Designing a nanobody against a bacterial DUF1330 domain-containing protein

Target sequence: MAAYMILDIEVTDPVGFERYTQLAPHALTAYGGSCVARGGRTETLEGDWVPNRLVILECPDVARAKQWLESPEYREARGLRRQSATTNIVVIDGVA

Starting nanobody, numbered sequentially rather than by an antibody scheme: EVQLVESGGGLVQAGGSLRLSCVASGIIIDFELAAWYRQPPGNERDWVATIYGDSTYYADSVKGRFTVSRDNAKNTLYLQMNSLEPEDTATYYCWDSYIQIWGQGTLVTVSS

Here is the predicted structure of the unmutated complex.
């Protein structure tokens, strides 16, 4: 049963974050994850929530998503992300 | 298929200018956070320039000579390269941080 991670990202150091985006895909793939939403731009259709950068990732399950986040493969990328952006990350079970 | 396609490279004399283009195909993107890199023959890719919103950032070796820009109406990222030097010889690649893919590159050769 797939799980979905939603990342709401506010970039504070663009050069550093750009480097993060080059490191991040390898670790995600190693844990069976993939990016579901690309292009980065959102449109608010109702309500007043306007995220800065919203990214949706798919993983095999919640446990794999958590393993990825704490993984040795992601550790360097995670450090760079935390130094170059403010992020909120949530994960939710999918229905199938 | 989503792709980034670089173009505009070629052979140019030292002191000359070139403008590189990077076009996204298969998707329309805004290049909000994007970068140019270059790979000199036999070396690793080196960072050249980053654009984020209205701000631009450059490696010391290219400051004052190169300008990164975008034209969202044309779905294109640009790198204007002036006062080219032989050490600028490289294959130039664009990177978009949101779709996270590399293009195939465009070769720039600067002769003395």
């Amino acid at each position: 049963m797939a799980a979905y991670m939603i990342l709401d990202i506010e970039v504070t150091d663009p050069v550093g974050f750009e480097r993060y985006t080059q490191l991040a895909p390898h670790a995600l793939t190693a844990y069976g994850g993939s990016c579901v939403a690309r292009g980065g731009r959102t449109e608010t259709l109702e309500g007043d929530w306007v995220p800065n950068r919203l990214v949706i990732l798919e993983c095999p399950d919640v446990a794999r998503a958590k393993q990825w986040l704490e993984s040795p493969e992601y550790r360097e990328a995670r450090g760079l992300r935390r130094q170059s952006a403010t992020t909120n990350i949530v994960v939710i079970d999918g229905v199938a | 298929e989503v792709q980034l396609v670089e173009s505009g490279g070629g052979l140019v004399q030292a002191g000359g200018s070139l403008r590189l283009s990077c076009v996204a195909s298969g998707i329309i993107i805004d290049f909000e956070l994007a970068a140019w890199y270059r790979q000199p023959p036999g070396n690793e890719r080196d960072w050249v320039a980053t654009i984020y919103g209205d701000s631009t950032y450059y490696a010391d070796s290219v400051k004052g000579r190169f300008t990164v820009s975008r034209d969202n109406a044309k779905n294109t990222l640009y790198l204007q390269m002036n006062s080219l030097e032989p050490e600028d010889t490289a294959t130039y690649y664009c990177w978009d941080s949101y779709i996270q893919i590399w293009g195939q590159g465009t070769l720039v050769t600067v002769s003395s």

All structures and binding outcomes here are computed predictions, with no experiment behind them.

Problem: How does the nanobody's Leu33→Lys variant compare with the starting design in predicted affinity?

Solution: It falls far short. Leu33, in CDR1, rests against the target's Pro14, Phe17 and Glu18, and with lysine the complex cannot be modelled reliably. Although Glu18 offers an opposite charge, this largely nonpolar patch probably suits a hydrophobic side chain better. The starting design remains the incumbent, the best so far.

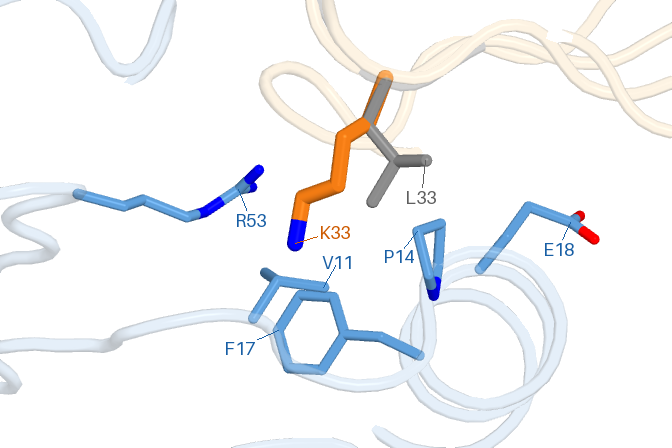
Leu33→Lys is overlaid on the earlier pose near target Pro14, Phe17 and Glu18, with the old side chain gray, the new one orange and target residues blue. Dashes in these pictures mark polar contacts in a single prediction; a bond that most other predictions lack is treated as absent in the text.

Problem: How does predicted binding shift, if at all, with Tyr98→Asn?

Solution: It shifts upward. The CDR3 tyrosine lies against the target's loop residues Gly39 and Gly40. Asparagine stays against Gly39 and hydrogen-bonds to its backbone and to target Arg53, while its own backbone bonds to target Arg38. A small amide seems a better partner than a ring for these polar groups. This variant becomes the incumbent.

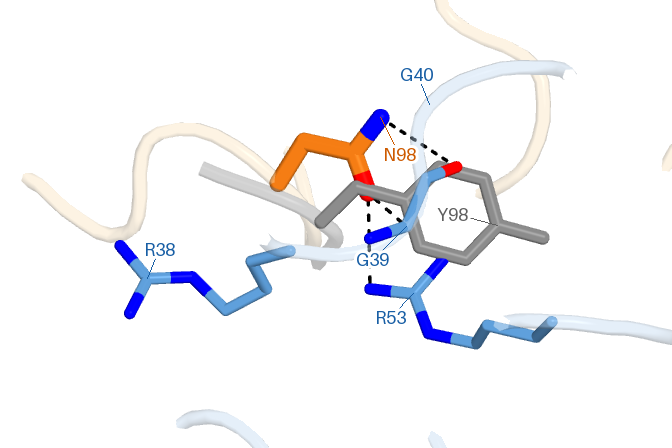
Tyr98→Asn is shown with target Arg38, Gly39, Gly40 and Arg53.

Problem: Should the Asp30→Trp variant be expected to bind worse than the incumbent?

Solution: No, about the same. Asp30 in CDR1 only grazes the target's Arg41, whereas tryptophan settles against it. The extra contact is perhaps too peripheral to matter, and Asp30 stays.

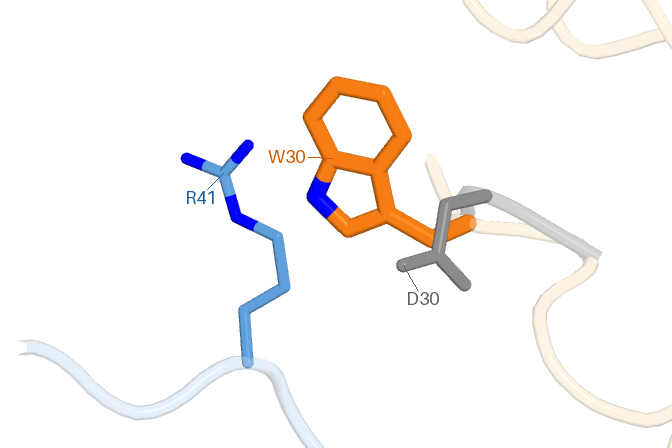
Asp30→Trp is shown beside target Arg41.

Problem: What is the predicted effect of Glu32→Asn/Leu33→Asn/Tyr57→Trp/Ile99→Asn on binding?

Solution: Negative, and strongly so. In the incumbent, Glu32 has no lasting target contact and Ile99 just brushes target Arg38, while Leu33 and the CDR2 residue Tyr57 cover nonpolar parts of the target's helix around Pro14. The variant yields no dependable binding pose. This step cannot apportion blame among the substitutions, and none is kept.

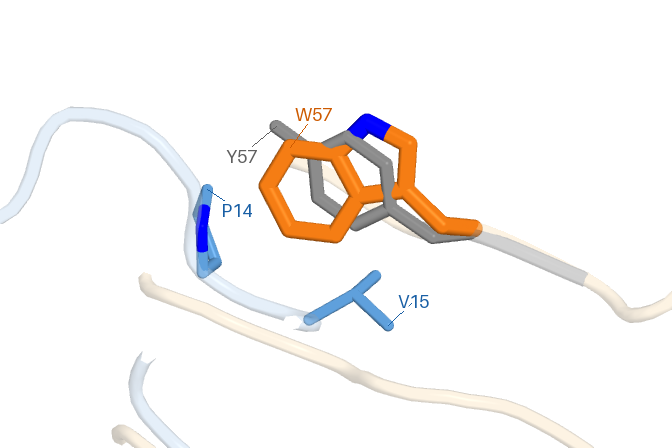
Tyr57→Trp is overlaid on the earlier pose beside target Pro14 and Val15.

Problem: Is predicted binding better after Trp95→Phe, or not?

Solution: Better, yes. Trp95 in CDR3 lies against the target's Glu18, Thr21 and Gln22 and hydrogen-bonds to Thr21. Phenylalanine keeps only the packing with Thr21 and Gln22. Nearby, the binder's Gln100 trades packing against Thr21 for a hydrogen bond to its backbone, and the binder's Ser97 loses a backbone bond to target Arg53. The smaller ring may let the loop sit more comfortably, though the contacts alone do not explain the gain. Phe95 is carried forward.

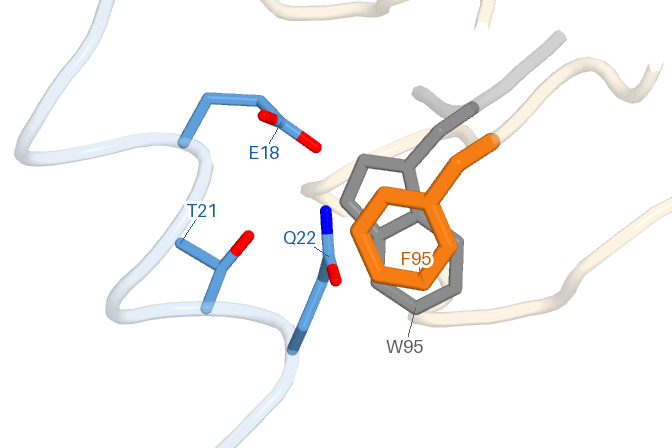
Trp95→Phe is shown with target Glu18, Thr21 and Gln22.

Problem: What is Ser97→Asp likely to do to binding?

Solution: Likely diminish it greatly. Ser97 in CDR3 touches and hydrogen-bonds to the target's Thr21. Aspartate does both, and adds contact with target Arg38 and a salt bridge to target Arg53. However, the binder's Asn98 loses its Arg53 bond and its packing against target Gly39, and the binder's Gln100 leaves target Pro25. The new charge pair apparently comes at the neighbours' expense. Ser97 stays.

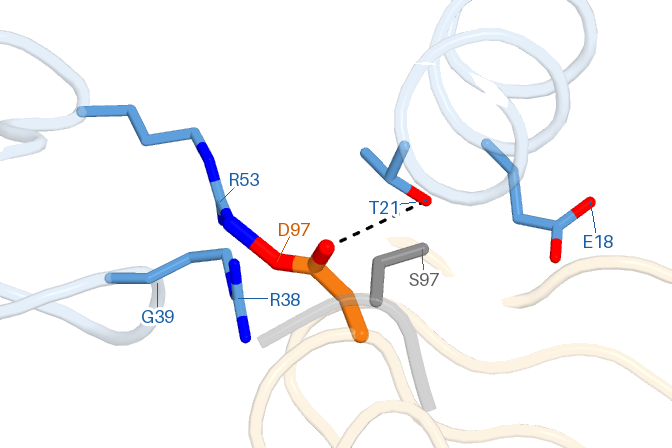
Ser97→Asp is shown with target Thr21, Arg38, Gly39 and Arg53.

Problem: How does the Tyr57→Phe variant compare with the incumbent in predicted affinity?

Solution: It matches the incumbent closely. Either ring covers the target's Pro14 and Val15, which suggests that the hydroxyl contributes little. Tyr57 is retained.

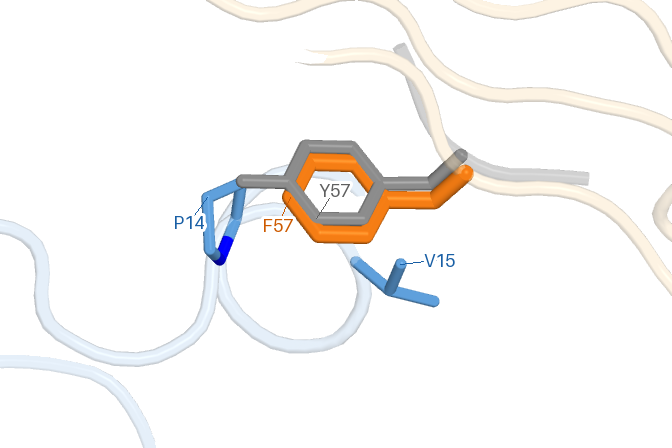
Tyr57→Phe is shown against target Pro14 and Val15.

Problem: Which way, if any, does Ser97→Tyr move predicted binding?

Solution: Sharply downward. Serine fits against the target's Thr21 and bonds to it, but with tyrosine no convincing complex emerges. Taken with the aspartate result, this suggests a tight spot that tolerates little beyond a small, neutral side chain. The substitution is dropped.

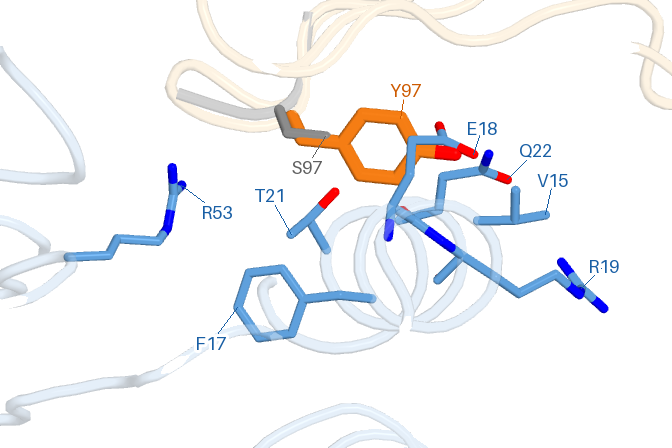
Ser97→Tyr is overlaid on the earlier pose near target Glu18, Thr21, Gln22 and Arg53.

Problem: Is the Tyr52→Gln variant expected to bind worse than the incumbent?

Solution: Yes, far worse. The CDR2 tyrosine spans the target's Val11, on a strand, and Pro14, in the helix. Glutamine reaches only Pro14. A flexible polar chain is probably a poor replacement for a broad ring over these nonpolar residues, and Tyr52 stays.

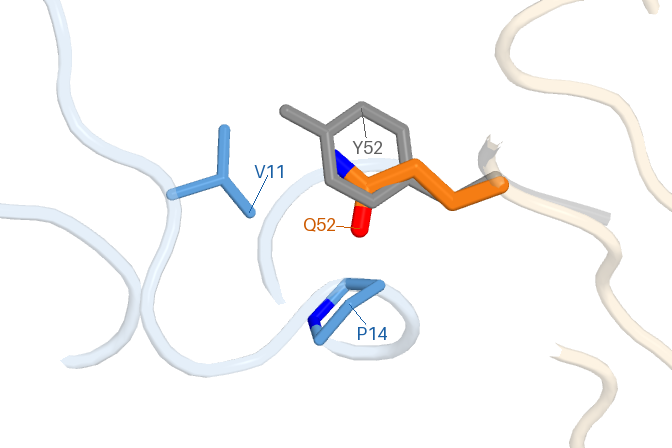
Tyr52→Gln is shown with target Val11 and Pro14.

Problem: What effect is Ile99→Glu predicted to have on binding?

Solution: Neutral. Both side chains at this CDR3 position merely skim the target's Arg38, so the opposite charge finds no firm partner. Elsewhere, the binder's Glu32 gains a salt bridge to target Arg53 and its Gln100 loses a hydrogen bond to Arg38, changes that may offset each other. The incumbent stands.

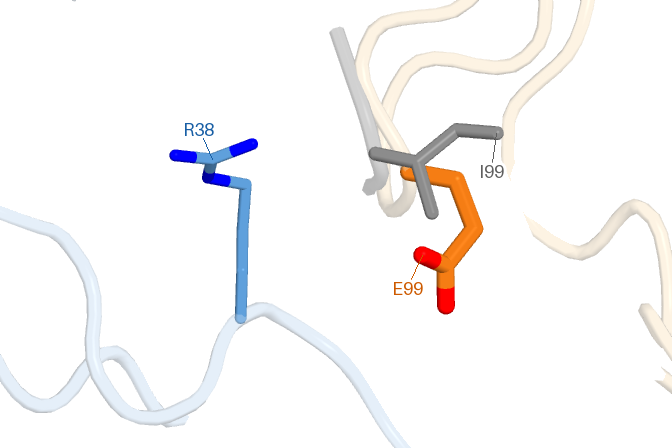
Ile99→Glu is shown near target Arg38.

Problem: Does Gln100→Trp improve predicted binding, or not?

Solution: It does not; binding is predicted to be worse. Gln100 in CDR3 lies against the target's Pro25 and Arg38 and hydrogen-bonds to Arg38 and the backbone of target Thr21. Tryptophan keeps the packing and extends to target Cys35, but loses those bonds and no longer engages Thr21. The bulky ring may simply fit this site less well. It is not adopted.

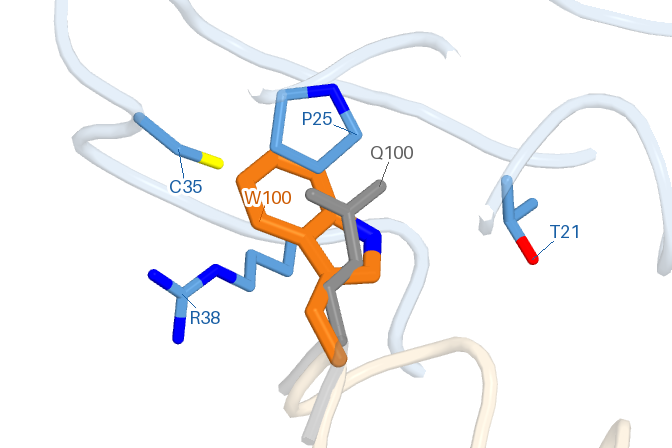
Gln100→Trp is shown with target Thr21, Pro25, Cys35 and Arg38.

Problem: What is the likely consequence of Phe95→Gln for binding?

Solution: It is likely to weaken. Phenylalanine presses against the target's Thr21 and Gln22, while glutamine makes only faint contact with Glu18 and Gln22. The binder's Ser97 swaps its hydrogen bond from Thr21 to target Arg53, and its Asn98 loses the Arg53 bond and its packing with target Gly39. New contact between binder Thr50 and target Val15 does not compensate. The ring seems to help position CDR3, and Phe95 stays.

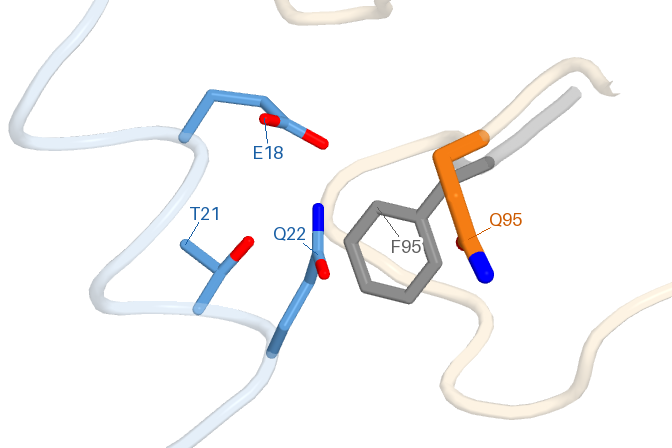
Phe95→Gln is shown with target Glu18, Thr21 and Gln22.

Problem: How does the predicted affinity of the Leu33→Asn variant compare with the incumbent's?

Solution: It falls well below it, a large loss. Leucine covers the target's Phe17 and Glu18, while asparagine leaves both and only brushes target Arg53. The binder's Thr50 gains a hydrogen bond to Glu18, and its Phe95 and Gln100 gain packing, to no avail. As with lysine, the likely cost is the loss of hydrophobic cover. This substitution alone could account for the setback in the earlier combination containing it. Leu33 stays.

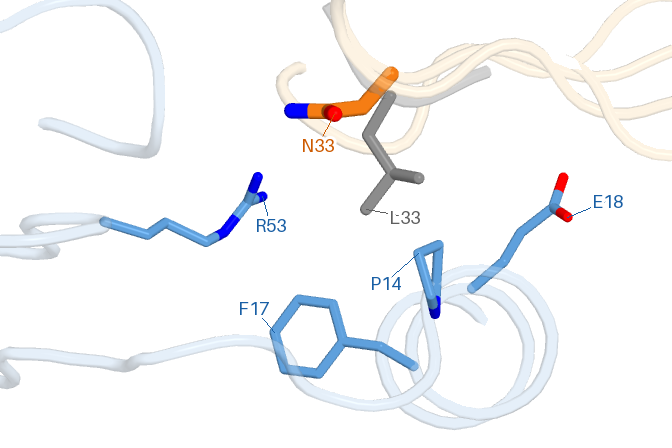
Leu33→Asn is shown with target Pro14, Phe17, Glu18 and Arg53.

Problem: How does predicted binding shift, if at all, with Phe95→Leu/Ser97→Asp/Ile99→Tyr/Gln100→Arg?

Solution: It shifts steeply downward. In the incumbent, these CDR3 positions face the target's Thr21, Gln22, Pro25 and Arg38, but the variant cannot be placed with confidence. Ser97→Asp is already damaging alone, and an arginine near target Arg38 might add repulsion, though the separate effects here are unknown. The set is discarded.

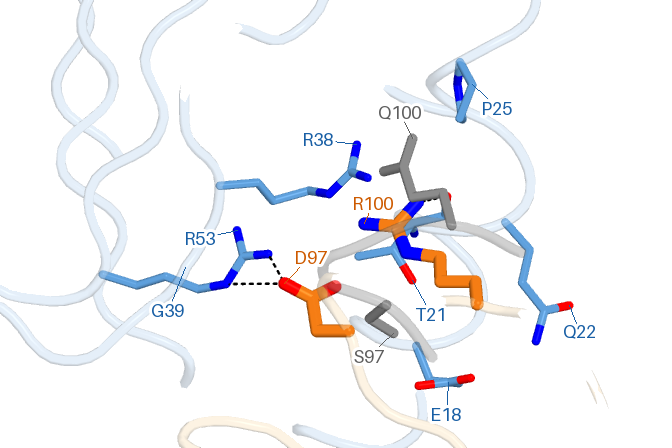
Gln100→Arg and Ser97→Asp are shown with target Thr21, Pro25, Arg38 and Arg53.

Problem: Should the Asp30→Asn/Tyr52→Phe/Ile99→Glu/Gln100→Leu variant be expected to bind worse than the incumbent?

Solution: No, it should bind better. Position 30 makes no lasting contact before or after, Phe52 covers the target's Val11 and Pro14 as tyrosine does, and Glu99 still only skims target Arg38. Leu100 gives up glutamine's hydrogen bonds but nestles against target Thr21, Pro25 and Arg38, and the binder's Phe95 gains contact with target Glu18. Improved nonpolar fit is a plausible reason. Still, only Ile99→Glu has been tried alone, with little effect, so no single substitution earns the credit. All four enter the new incumbent.

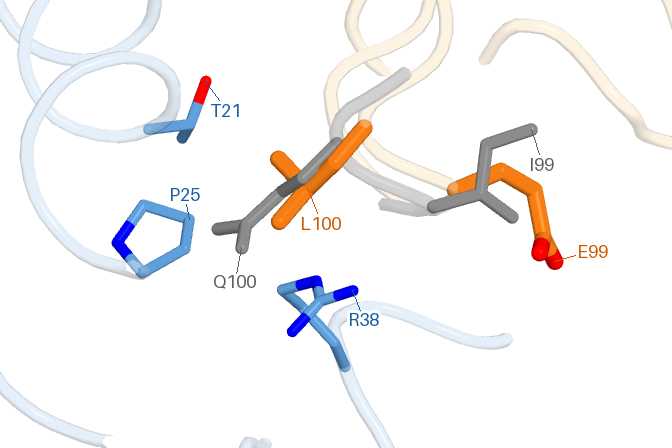
Gln100→Leu and Ile99→Glu are shown with target Thr21, Pro25 and Arg38.

Problem: What is the predicted effect of Phe95→Tyr/Ser97→Gly/Asn98→Asp/Leu100→Arg?

Solution: Negative, by a wide margin. The substitutions alter the binder's ring against target Glu18 and Gln22, its serine bonded to Thr21, its amide bonded to Gly39 and Arg53, and its leucine beside Pro25 and Arg38. No trustworthy pose results. With so much of CDR3 changed together, the cause cannot be singled out, and the incumbent stands.

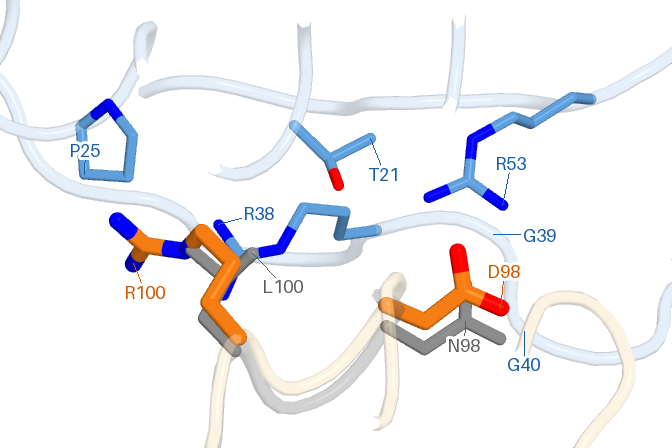
Leu100→Arg and Asn98→Asp are overlaid on the earlier pose near target Pro25, Arg38, Gly39 and Arg53.

Problem: Is predicted binding better after Thr50→Gly, or not?

Solution: No, it is much worse. Thr50 in CDR2 touches the target's Pro14, Val15 and Glu18 only lightly. Glycine loses even that, and the binder's Ala35 loses contact with Glu18. Such modest changes hardly explain so large a drop; glycine may leave a cavity or loosen the binder's strand. Thr50 stays.

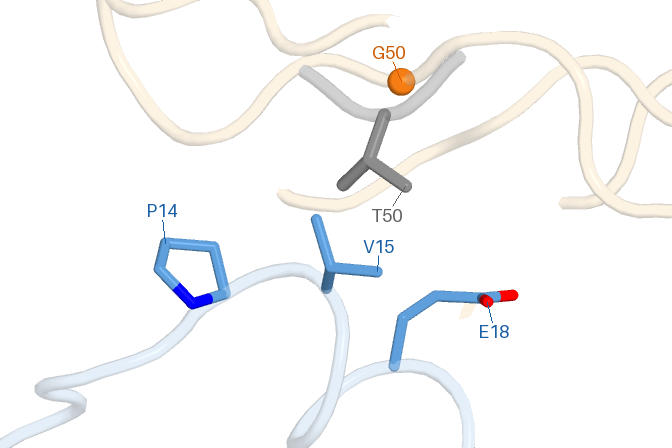
Thr50→Gly is shown near target Pro14, Val15 and Glu18.

Problem: What is Phe95→Trp likely to do to binding?

Solution: Likely diminish it. Phenylalanine now rests against the target's Glu18 and Gln22. Tryptophan keeps those contacts, reaches target Thr21, and hydrogen-bonds to Glu18 and Thr21. The richer contacts do not account for the result, but it agrees with the earlier comparison of these two rings and suggests that the smaller fits better. Phe95 stays.

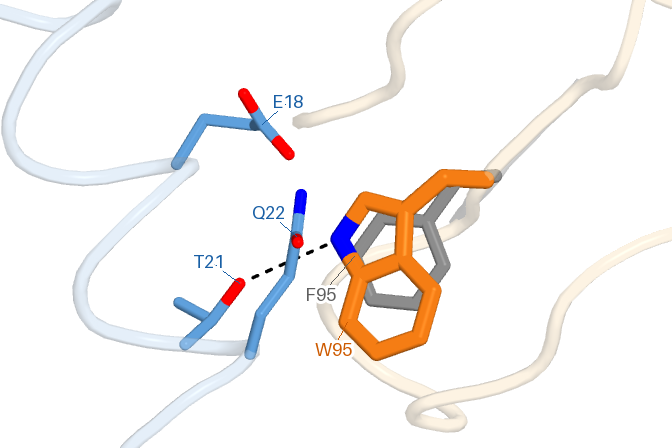
Phe95→Trp is shown with target Glu18, Thr21 and Gln22.

The best design overall carries Asp30→Asn/Tyr52→Phe/Trp95→Phe/Tyr98→Asn/Ile99→Glu/Gln100→Leu. It is predicted to bind far better than the starting nanobody, with a confidently modelled interface.

Final sequence: EVQLVESGGGLVQAGGSLRLSCVASGIIINFELAAWYRQPPGNERDWVATIFGDSTYYADSVKGRFTVSRDNAKNTLYLQMNSLEPEDTATYYCFDSNELIWGQGTLVTVSS

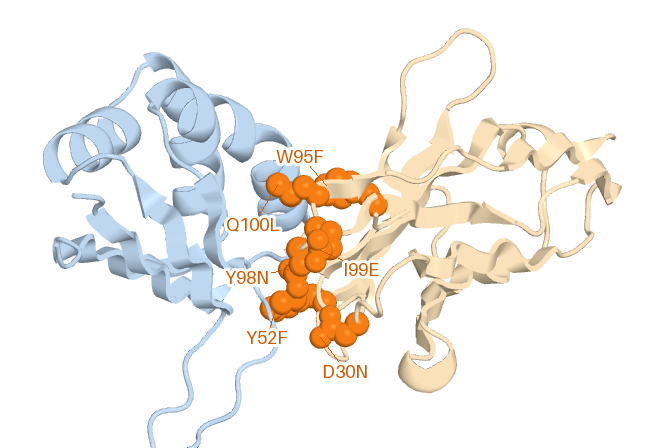
The whole final complex is shown with the target pale blue, the binder pale orange and the side chains that differ from the start as orange spheres.

Against this target, the predictions favor hydrophobic cover for Val11, Pro14, Val15 and Phe17. The binder supplies it with leucine at 33 and tyrosine or phenylalanine at 52 and 57, and does best keeping threonine at 50. Its framework residues Ala35, Tyr37, Trp47 and Trp102 also meet the target's helix, with Tyr37 hydrogen-bonding to target Glu18 and Gln22, although none was varied.

In CDR3, the predictions favor phenylalanine at 95, a small serine at 97 bonded to target Thr21, and asparagine at 98 for the polar groups of target Arg38, Gly39 and Arg53. Leucine at 100 suits the space by target Pro25, though it was tried only in combination. Binder positions 30 and 99 appear tolerant.

The predictions argue against lysine or asparagine at binder position 33, glycine at 50, glutamine at 52 or 95, aspartate or tyrosine at 97, and tryptophan at 95 or 100. Here an added salt bridge or a larger ring is no guarantee of better predicted binding, especially when it disturbs the contacts next door.